How does a nanobody grip a surface where acidic side chains sit right beside greasy ones? Covering hydrophobic groups generally pays, but a carboxylate stripped of water needs a new partner. That is the problem posed by this largely helical site on a YolD-like family protein from Staphylococcus. Nobody has measured binding here: every structure and outcome is a computed prediction.

The target sequence: PFKTITEQFERINQYIEDQNKVEKSKLSDEQLDMLDNVVQYKIYKNEQADIEYWKNGYYFTQTAYIKEINSMKKTIVISNETGNEYIEIPIDDIKNIE

The starting nanobody: EVQLVESGGGLVQAGDSLRLSCTASGRTSSSRYMAWFRQAPGKEREFVSVIFVEFGNTDYADSVRGRFSISADSAKNTVYLQMNSLKPEDTAVYYCAVIRSYLLLLSPSGESVDHWGQGTQVTVSS

Structure prediction before any mutation:
Amino acid sequence: PFKTITEQFERINQYIEDQNKVEKSKLSDEQLDMLDNVVQYKIYKNEQADIEYWKNGYYFTQTAYIKEINSMKKTIVISNETGNEYIEIPIDDIKNIE
Amino acid sequence: EVQLVESGGGLVQAGDSLRLSCTASGRTSSSRYMAWFRQAPGKEREFVSVIFVEFGNTDYADSVRGRFSISADSAKNTVYLQMNSLKPEDTAVYYCAVIRSYLLLLSPSGESVDHWGQGTQVTVSS
């Protein structure tokens, strides 16, 4: 499941954390416009997406379905295929969605 | 040039419903969202609702979720805001807007509103 794999990866990353951390890149307005179109399309079509995002100094790629935008938290809500597990990714942490 | 004309505002009592309309004239060439904002006396303009016209995806501010409904009629270049179960705190000038990007609107530094309407007053008395 989403949670277990992410937790194991975070433990490994703690051991190398100080040596390999990267700063979060900032998307331009044009990149945010493009991301906006992809997010709306994926929600509408309910198609699988590859979401590249920053977390605690590292970039990860998660394959998932985009379900909605949570405007209160400024996140996207993504799920596994069966729709029984959800995680939220801050919009500011997203680098790319395909 | 794009012009946005709101209508349907008025004075109503708490618990009543109103339907606002916003008709766009001119060319809205690059903007894919239509939205409603509102500004109460002495407060900053706040987001109410948005619709992605092409697909019909919608979103709402938490204060109106479940009570307000946004819809669009692309043949008439018109967006609607159905406001049910109105409360005195819904009293405001309601503005129609054309938005380039919703993610940009949500970002801390983003400016995404291409065009504003002139506004329509909604007053809800207790």
């Amino acid at each position: 499941p989403f949670k277990t794999i992410t937790e194991q990866f975070e433990r490994i990353n703690q051991y190398i954390e100080d040596q390999n951390k990267v700063e979060k890149s900032k998307l331009s307005d044009e990149q945010l416009d493009m991301l906006d179109n992809v997010v709306q399309y994926k929600i509408y079509k309910n198609e699988q997406a590859d979401i590249e995002y920053w977390k605690n100094g590292y970039y990860f790629t998660q394959t998932a379905y985009i379900k909605e935008i949570n405007s209160m938290k400024k996140t996207i809500v993504i799920s596994n295929e069966t729709g029984n597990e959800y995680i939220e990714i801050p919009i500011d942490d997203i680098k790319n969605i395909e | 040039e794009v012009q946005l004309v709101e209508s349907g505002g008025g004075l109503v009592q708490a618990g009543d419903s109103l339907r606002l309309s916003c008709t766009a004239s001119g060319r809205t060439s690059s903007s894919r969202y239509m939205a409603w904002f509102r500004q109460a006396p002495g407060k900053e303009r706040e987001f109410v609702s948005v619709i992605f016209v092409e697909f019909g995806n919608t979103d709402y501010a938490d204060s109106v979720r479940g009570r307000f409904s946004i819809s669009a009629d692309s043949a008439k270049n018109t967006v609607y805001l159905q406001m049910n179960s109105l409360k005195p705190e819904d009293t405001a000038v309601y503005y129609c807007a054309v938005i380039r990007s919703y993610l940009l609107l949500l970002s801390p530094s983003g400016e995404s509103v291409d065009h504003w309407g002139q506004g329509t007053q909604v007053t809800v008395s207790s």

Each variant makes its swaps in the incumbent, the best nanobody so far.

Y33I+Y102F would impair recognition of the target: true? True, predicted recognition falls sharply. The binder's Tyr33, in CDR1, hydrogen-bonds to the target's Asp36 and Gln40, while its Tyr102, in CDR3, rests on target Ile69. Isoleucine cannot make those side-chain bonds, but the variant has no reliable pose, so the cause stays uncertain.

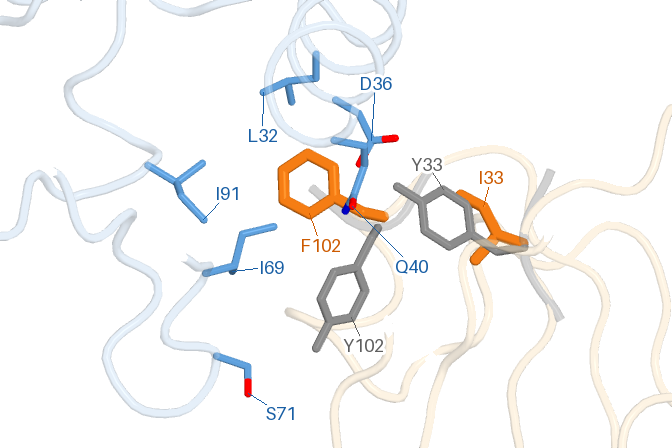
Y33I+Y102F overlaid on the earlier pose near target Asp36, Gln40 and Ile69, with old side chains gray, new ones orange and target residues blue. Each close-up shows one of several predicted models, with close polar atoms joined by dashes; the discussion ignores those that don't recur across predictions.

Is N57K+R100Y a good idea or a bad one? Bad; expected binding drops steeply. The binder's Asn57, in CDR2, hydrogen-bonds to target Gln40, and its Arg100, in CDR3, forms a salt bridge with target Asp33. Disturbing both polar links may be why the variant cannot be placed with confidence.

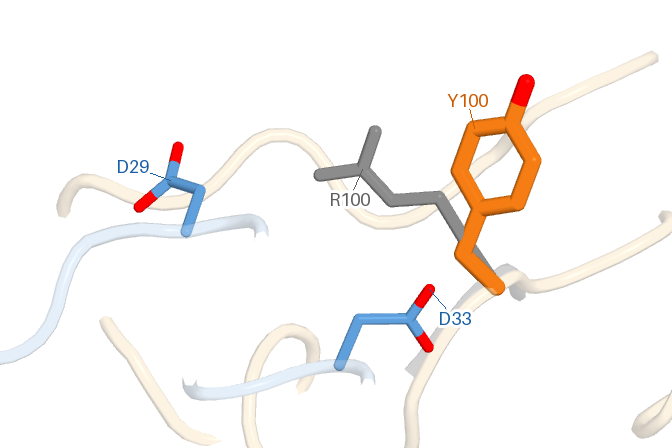
R100Y beside target Asp29 and Asp33.

Could F52N+N57R+Y102R+P108S weaken the interaction? Yes, it is predicted to. The binder's Arg102 and Ser108 gain hydrogen bonds to target Ser71 and Asp92, respectively. However, its Asn52 only grazes target Gln40, where phenylalanine packed, and its Arg57 gives up the bonds to that glutamine to lie on target Ile43. The losses seem to outweigh the gains.

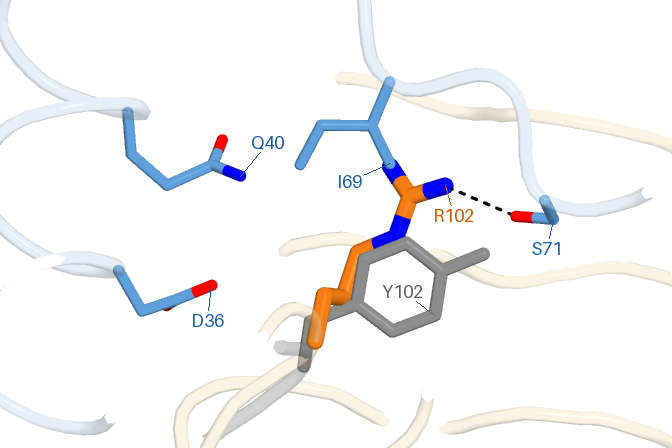
Y102R near target Asp36, Ile69 and Ser71.

What does N57Q+Y102K do to binding? Negative, and strongly so in the prediction. One swap lengthens the amide that bonds to target Gln40; the other replaces the ring on target Ile69 with a flexible cation. No dependable pose emerges to show which matters more.

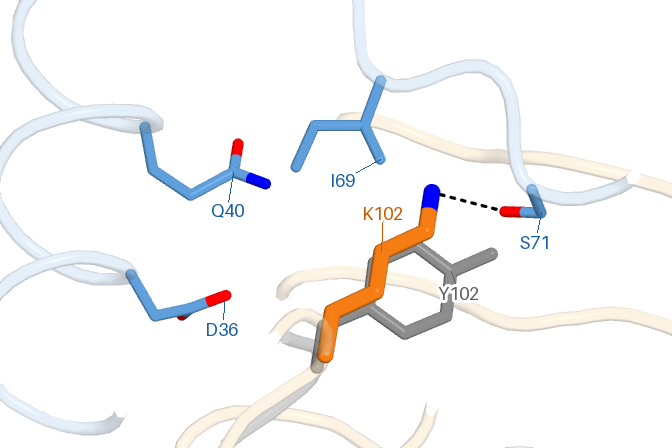
Y102K near target Asp36, Gln40 and Ile69.

Suppose we claim that F55M+L104H impairs recognition; does that hold? It does, as modelled recognition declines. The binder's Phe55, in CDR2, lies against the target's Gln40, Tyr41 and Tyr44, and its Leu104, in CDR3, against target Asp29. Methionine may suit that aromatic patch less well than a ring, though the variant's placement is unresolved.

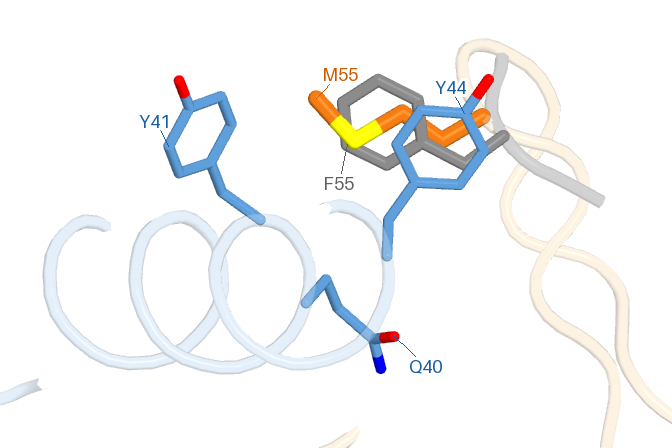
F55M with target Gln40, Tyr41 and Tyr44.

What about Y33V+F52H: good or bad for binding? Good; predicted affinity rises, and this becomes the incumbent. The binder's Val33 gives up tyrosine's hydrogen bonds and merely brushes target Asp36, while its His52 keeps the packing on target Gln40. Elsewhere, binder Asp59 and Tyr102 gain hydrogen bonds to target Ser71, and binder Asn57 meets target Ile43, though binder Arg32 releases target Asn37. The benefit may come from this wider resettling.

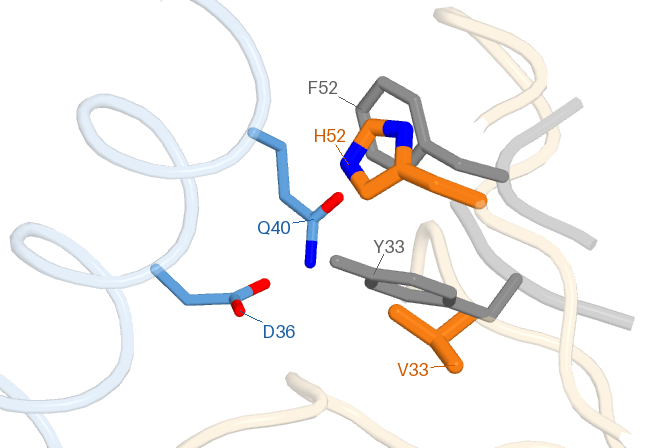
Y33V+F52H facing target Asp36 and Gln40.

Might S101M+L103S loosen the complex? Yes, it is expected to, severely. In CDR3, the binder's Ser101 hydrogen-bonds to target Asp33, and its Leu103 nestles against the target's Leu35, Asp36 and Ile91. The swaps reverse this polar and greasy pattern, a plausible mismatch, although no trustworthy pose confirms it.

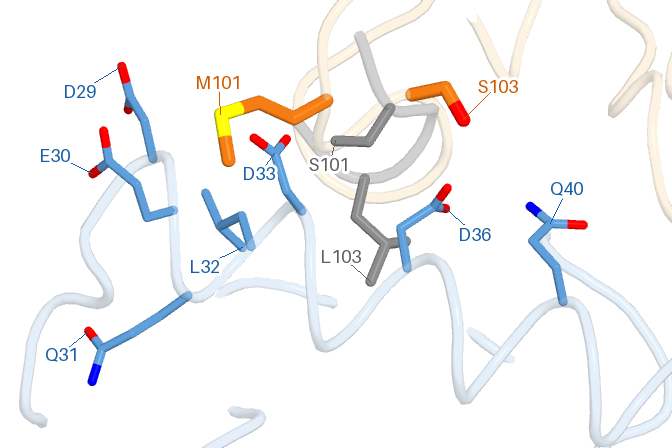
S101M+L103S overlaid on the earlier pose near target Leu32, Asp33 and Asp36.

Which word describes the effect of Y102N+L103P? Negative, by a wide computed margin. Both binder positions hydrogen-bond to target Asp36 through their backbone. Proline has no amide hydrogen to offer, and asparagine lacks tyrosine's broad ring. Either could hurt, but the new geometry is uncertain.

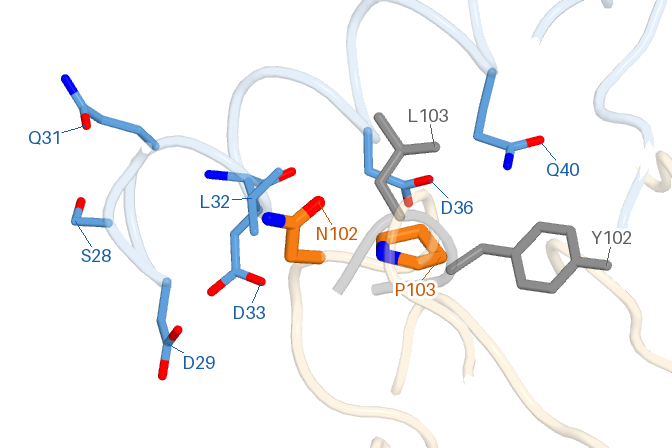
Y102N+L103P overlaid on the earlier pose near target Leu32, Asp36 and Gln40.

V33H+F55Y+L104R+S109G would impair recognition: true or false? False; predicted recognition improves greatly, and all four swaps carry forward. The binder's His33 hydrogen-bonds to target Asp36 and leans on target Gln40. Its Arg104 keeps leucine's packing on the target's Asp29 and Leu32 while adding salt bridges to target Asp29 and Asp33. Binder Tyr55 retains phenylalanine's contacts, and binder Gly109 loses serine's touch on target Lys26. Partnering the acids probably helps, though no swap is tested alone.

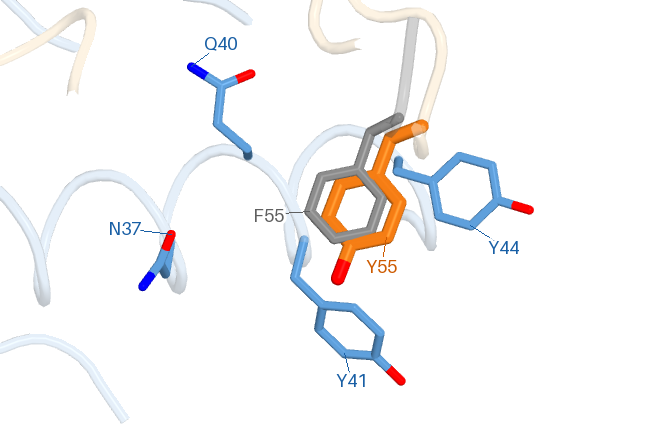
F55Y among target Asn37, Gln40, Tyr41 and Tyr44.

Is R100G+L103Y a good move or a bad one? Bad; modelled binding falls a long way. The binder's Gly100 loses arginine's contact with target Asp33. Its Tyr103 stays in the hydrophobic patch but trades target Ile69 for target Val39. A floppier loop or an oversized ring could be responsible.

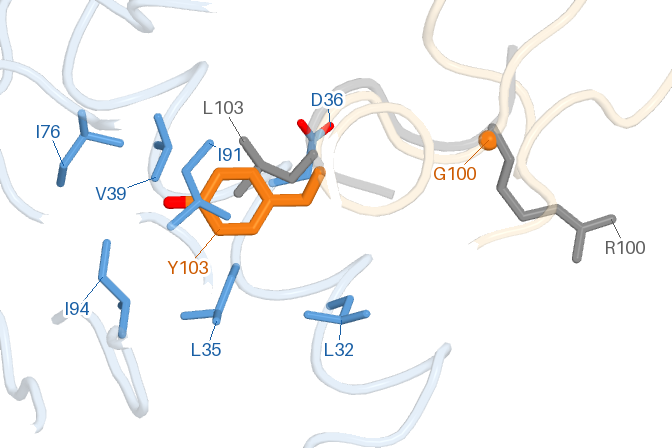
R100G+L103Y with target Leu35, Asp36, Val39 and Ile91.

Could N57R+Y102F weaken the interaction? Unlikely; predicted binding stays similar, and the incumbent remains. The binder's Arg57 exchanges hydrogen bonds to target Gln40 for one to the backbone of target Ile69. Its Phe102 keeps the backbone bond to target Asp36 and still covers target Ile69, suggesting that tyrosine's hydroxyl is dispensable here.

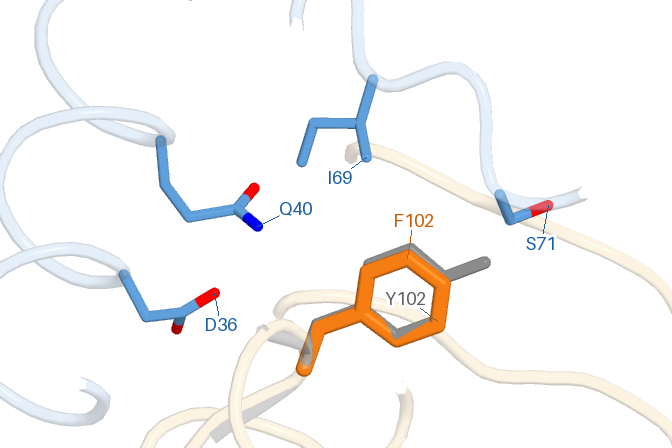
Y102F near target Asp36, Ile69 and Ser71.

And the effect of S107L+P108Q? Positive, the prediction says, giving a new incumbent. Both original CDR3 residues scarcely reach the target. Now the binder's Leu107 fits against the target's Leu32, Lys74, Ile91 and Asp92, and its Gln108 hydrogen-bonds to target Asp29. The pair appears to extend the interface with matching greasy and polar groups.

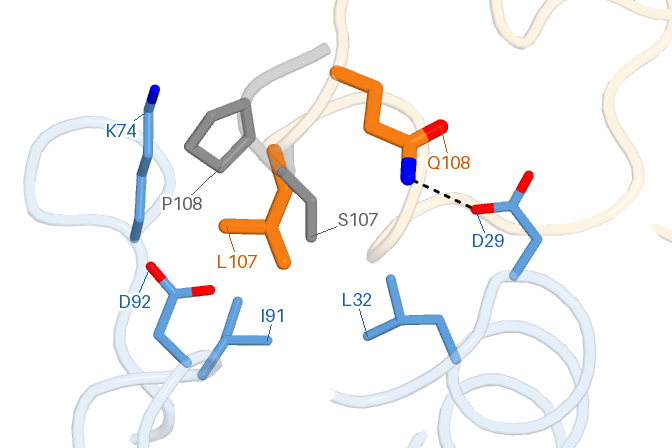
S107L+P108Q with target Asp29, Leu32, Lys74, Ile91 and Asp92.

Is it true that H33R+Y55Q would impair recognition? Yes, computed recognition suffers. The binder's Arg33 makes a salt bridge with target Asp36 and a hydrogen bond to target Asn37, but its Gln55 keeps only target Tyr44 of the ring's partners. Binder positions 33, 52 and 55 all stop packing against target Gln40, which the new charge pair apparently cannot offset.

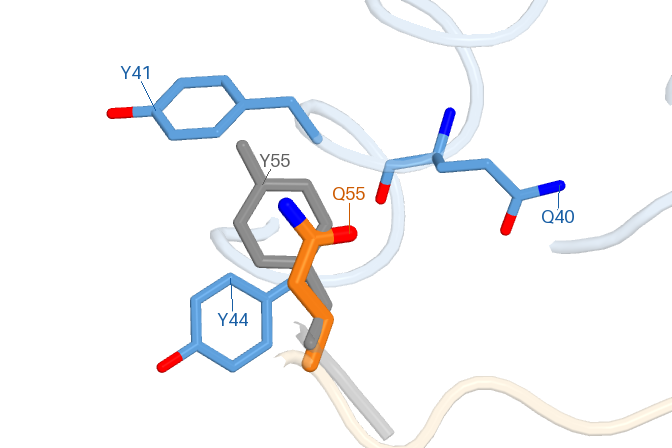
Y55Q with target Gln40, Tyr41 and Tyr44.

Now S101M+L103H: good idea or bad? Bad; expected affinity plunges. The binder's Met101 still touches target Asp33 but loses serine's hydrogen bond, and its His103 sits among hydrophobic residues without the backbone bond to target Asp36. New contacts elsewhere, including a salt bridge from binder Arg32 to target Asp33, seem insufficient to compensate.

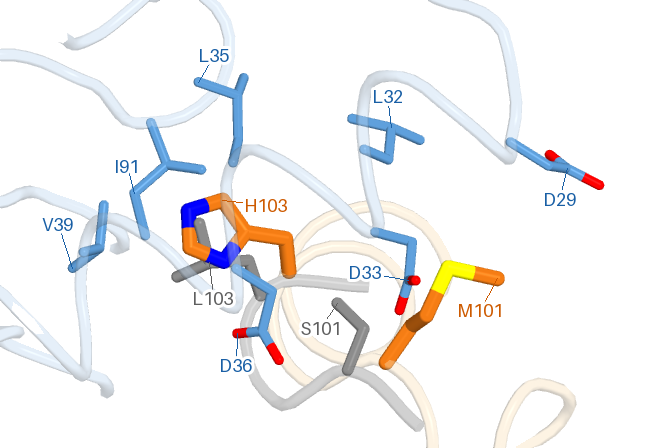
S101M+L103H near target Asp33, Leu35, Asp36 and Ile91.

Could Y102K+L103E make the interaction weaker? Yes, far weaker by prediction, with no convincing pose. Glutamate would bring negative charge beside the target's Asp36 and its hydrophobic Leu35 and Ile91, while lysine removes the ring from target Ile69. Repulsion and buried charge are reasonable suspects.

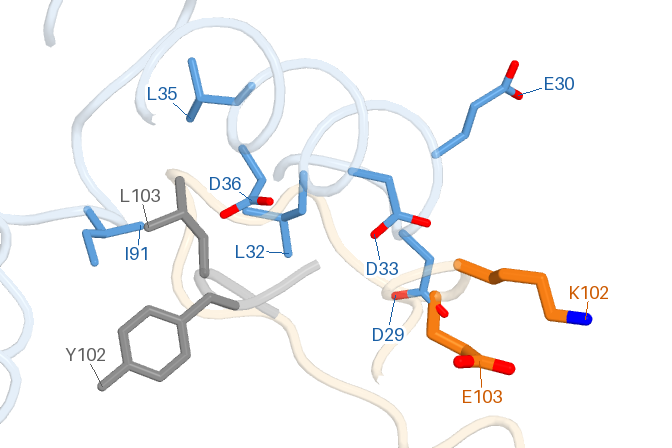
Y102K+L103E overlaid on the earlier pose near target Leu35, Asp36 and Ile91.

What verdict sums up the effect of Y55N+Y102Q? Negative, with a large predicted loss. The binder's Asn55 and Gln102 both gain hydrogen bonds to target Gln40, yet two rings disappear, along with the contact to target Tyr41. Extra hydrogen bonds seem a poor substitute for aromatic surface here.

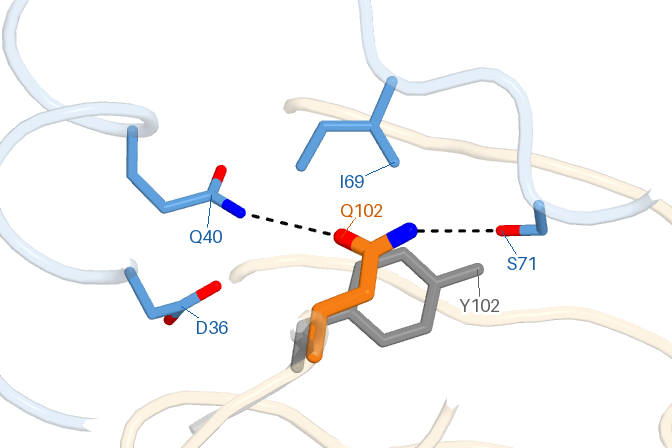
Y102Q near target Asp36, Gln40, Ile69 and Ser71.

H33Y+Y55F+R104L+Q108P would impair recognition: is that so? It is; modelled recognition drops heavily with these starting residues restored. The binder's Leu104 loses the salt bridges to target Asp29 and Asp33, and its Pro108 loses the hydrogen bond to target Asp29. Its Tyr33 and Phe55 remain well engaged, so suspicion falls on the CDR3 swaps, even though binder Arg100 regains its bridge to target Asp33.

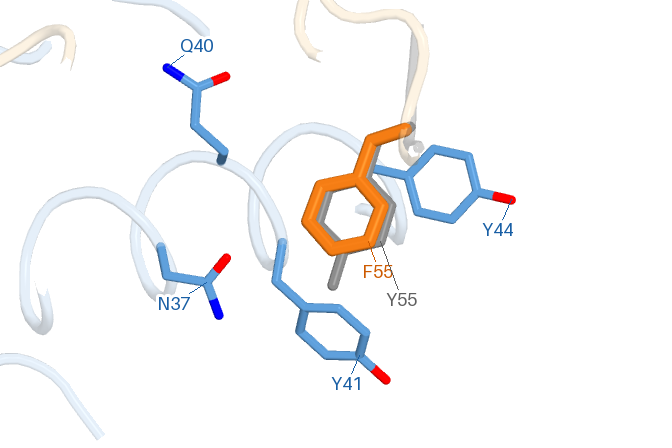
Y55F among target Asn37, Gln40, Tyr41 and Tyr44.

Would H33L+H52F+R100N+Q108L be good or bad for binding? Bad; predicted affinity drops. The binder's Phe52 still rests on target Gln40, but its Leu33, Asn100 and Leu108 hardly reach the target's Asp36, Asp33 and Asp29, respectively. Neither leucine can replace the lost side-chain hydrogen bonds, which probably contributes.

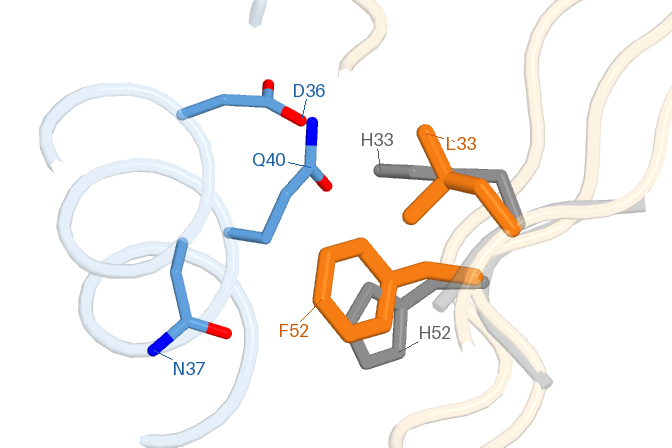
H33L+H52F facing target Asp36, Asn37 and Gln40.

The best design overall carries Y33H+F52H+F55Y+L104R+S107L+P108Q+S109G. It is predicted to bind far better than the start, with a confidently modelled interface.

Its sequence: EVQLVESGGGLVQAGDSLRLSCTASGRTSSSRHMAWFRQAPGKEREFVSVIHVEYGNTDYADSVRGRFSISADSAKNTVYLQMNSLKPEDTAVYYCAVIRSYLRLLLQGGESVDHWGQGTQVTVSS

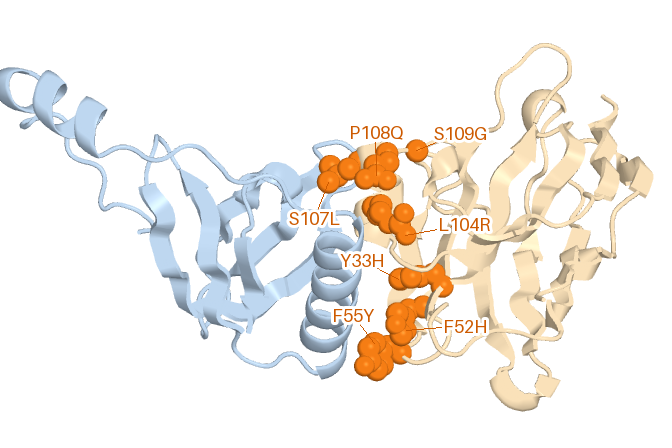
The final complex, with the target pale blue, the binder pale orange and side chains that differ from the start as orange spheres.

So what does this target want? The predictions favor partners for its Asp29, Asp33 and Asp36: hydrogen bonds from the binder's His33, Ser101 and Gln108 and its backbone at 102 and 103, salt bridges from its Arg104, and its Arg100 alongside. They favor leucines at binder positions 103 and 107 for the patch around target Ile91, an aromatic ring at binder 55 against the target's Tyr41 and Tyr44, and another at binder 102 against target Ile69. The binder's His52 and Asn57 attend to target Gln40.

They disfavor variants that put polar, charged or bulky residues or proline at binder 103, replace the rings at 55 and 102 with flexible chains, or strip the target's acids of partners. Because the swaps always come in groups, each of these preferences remains an inference.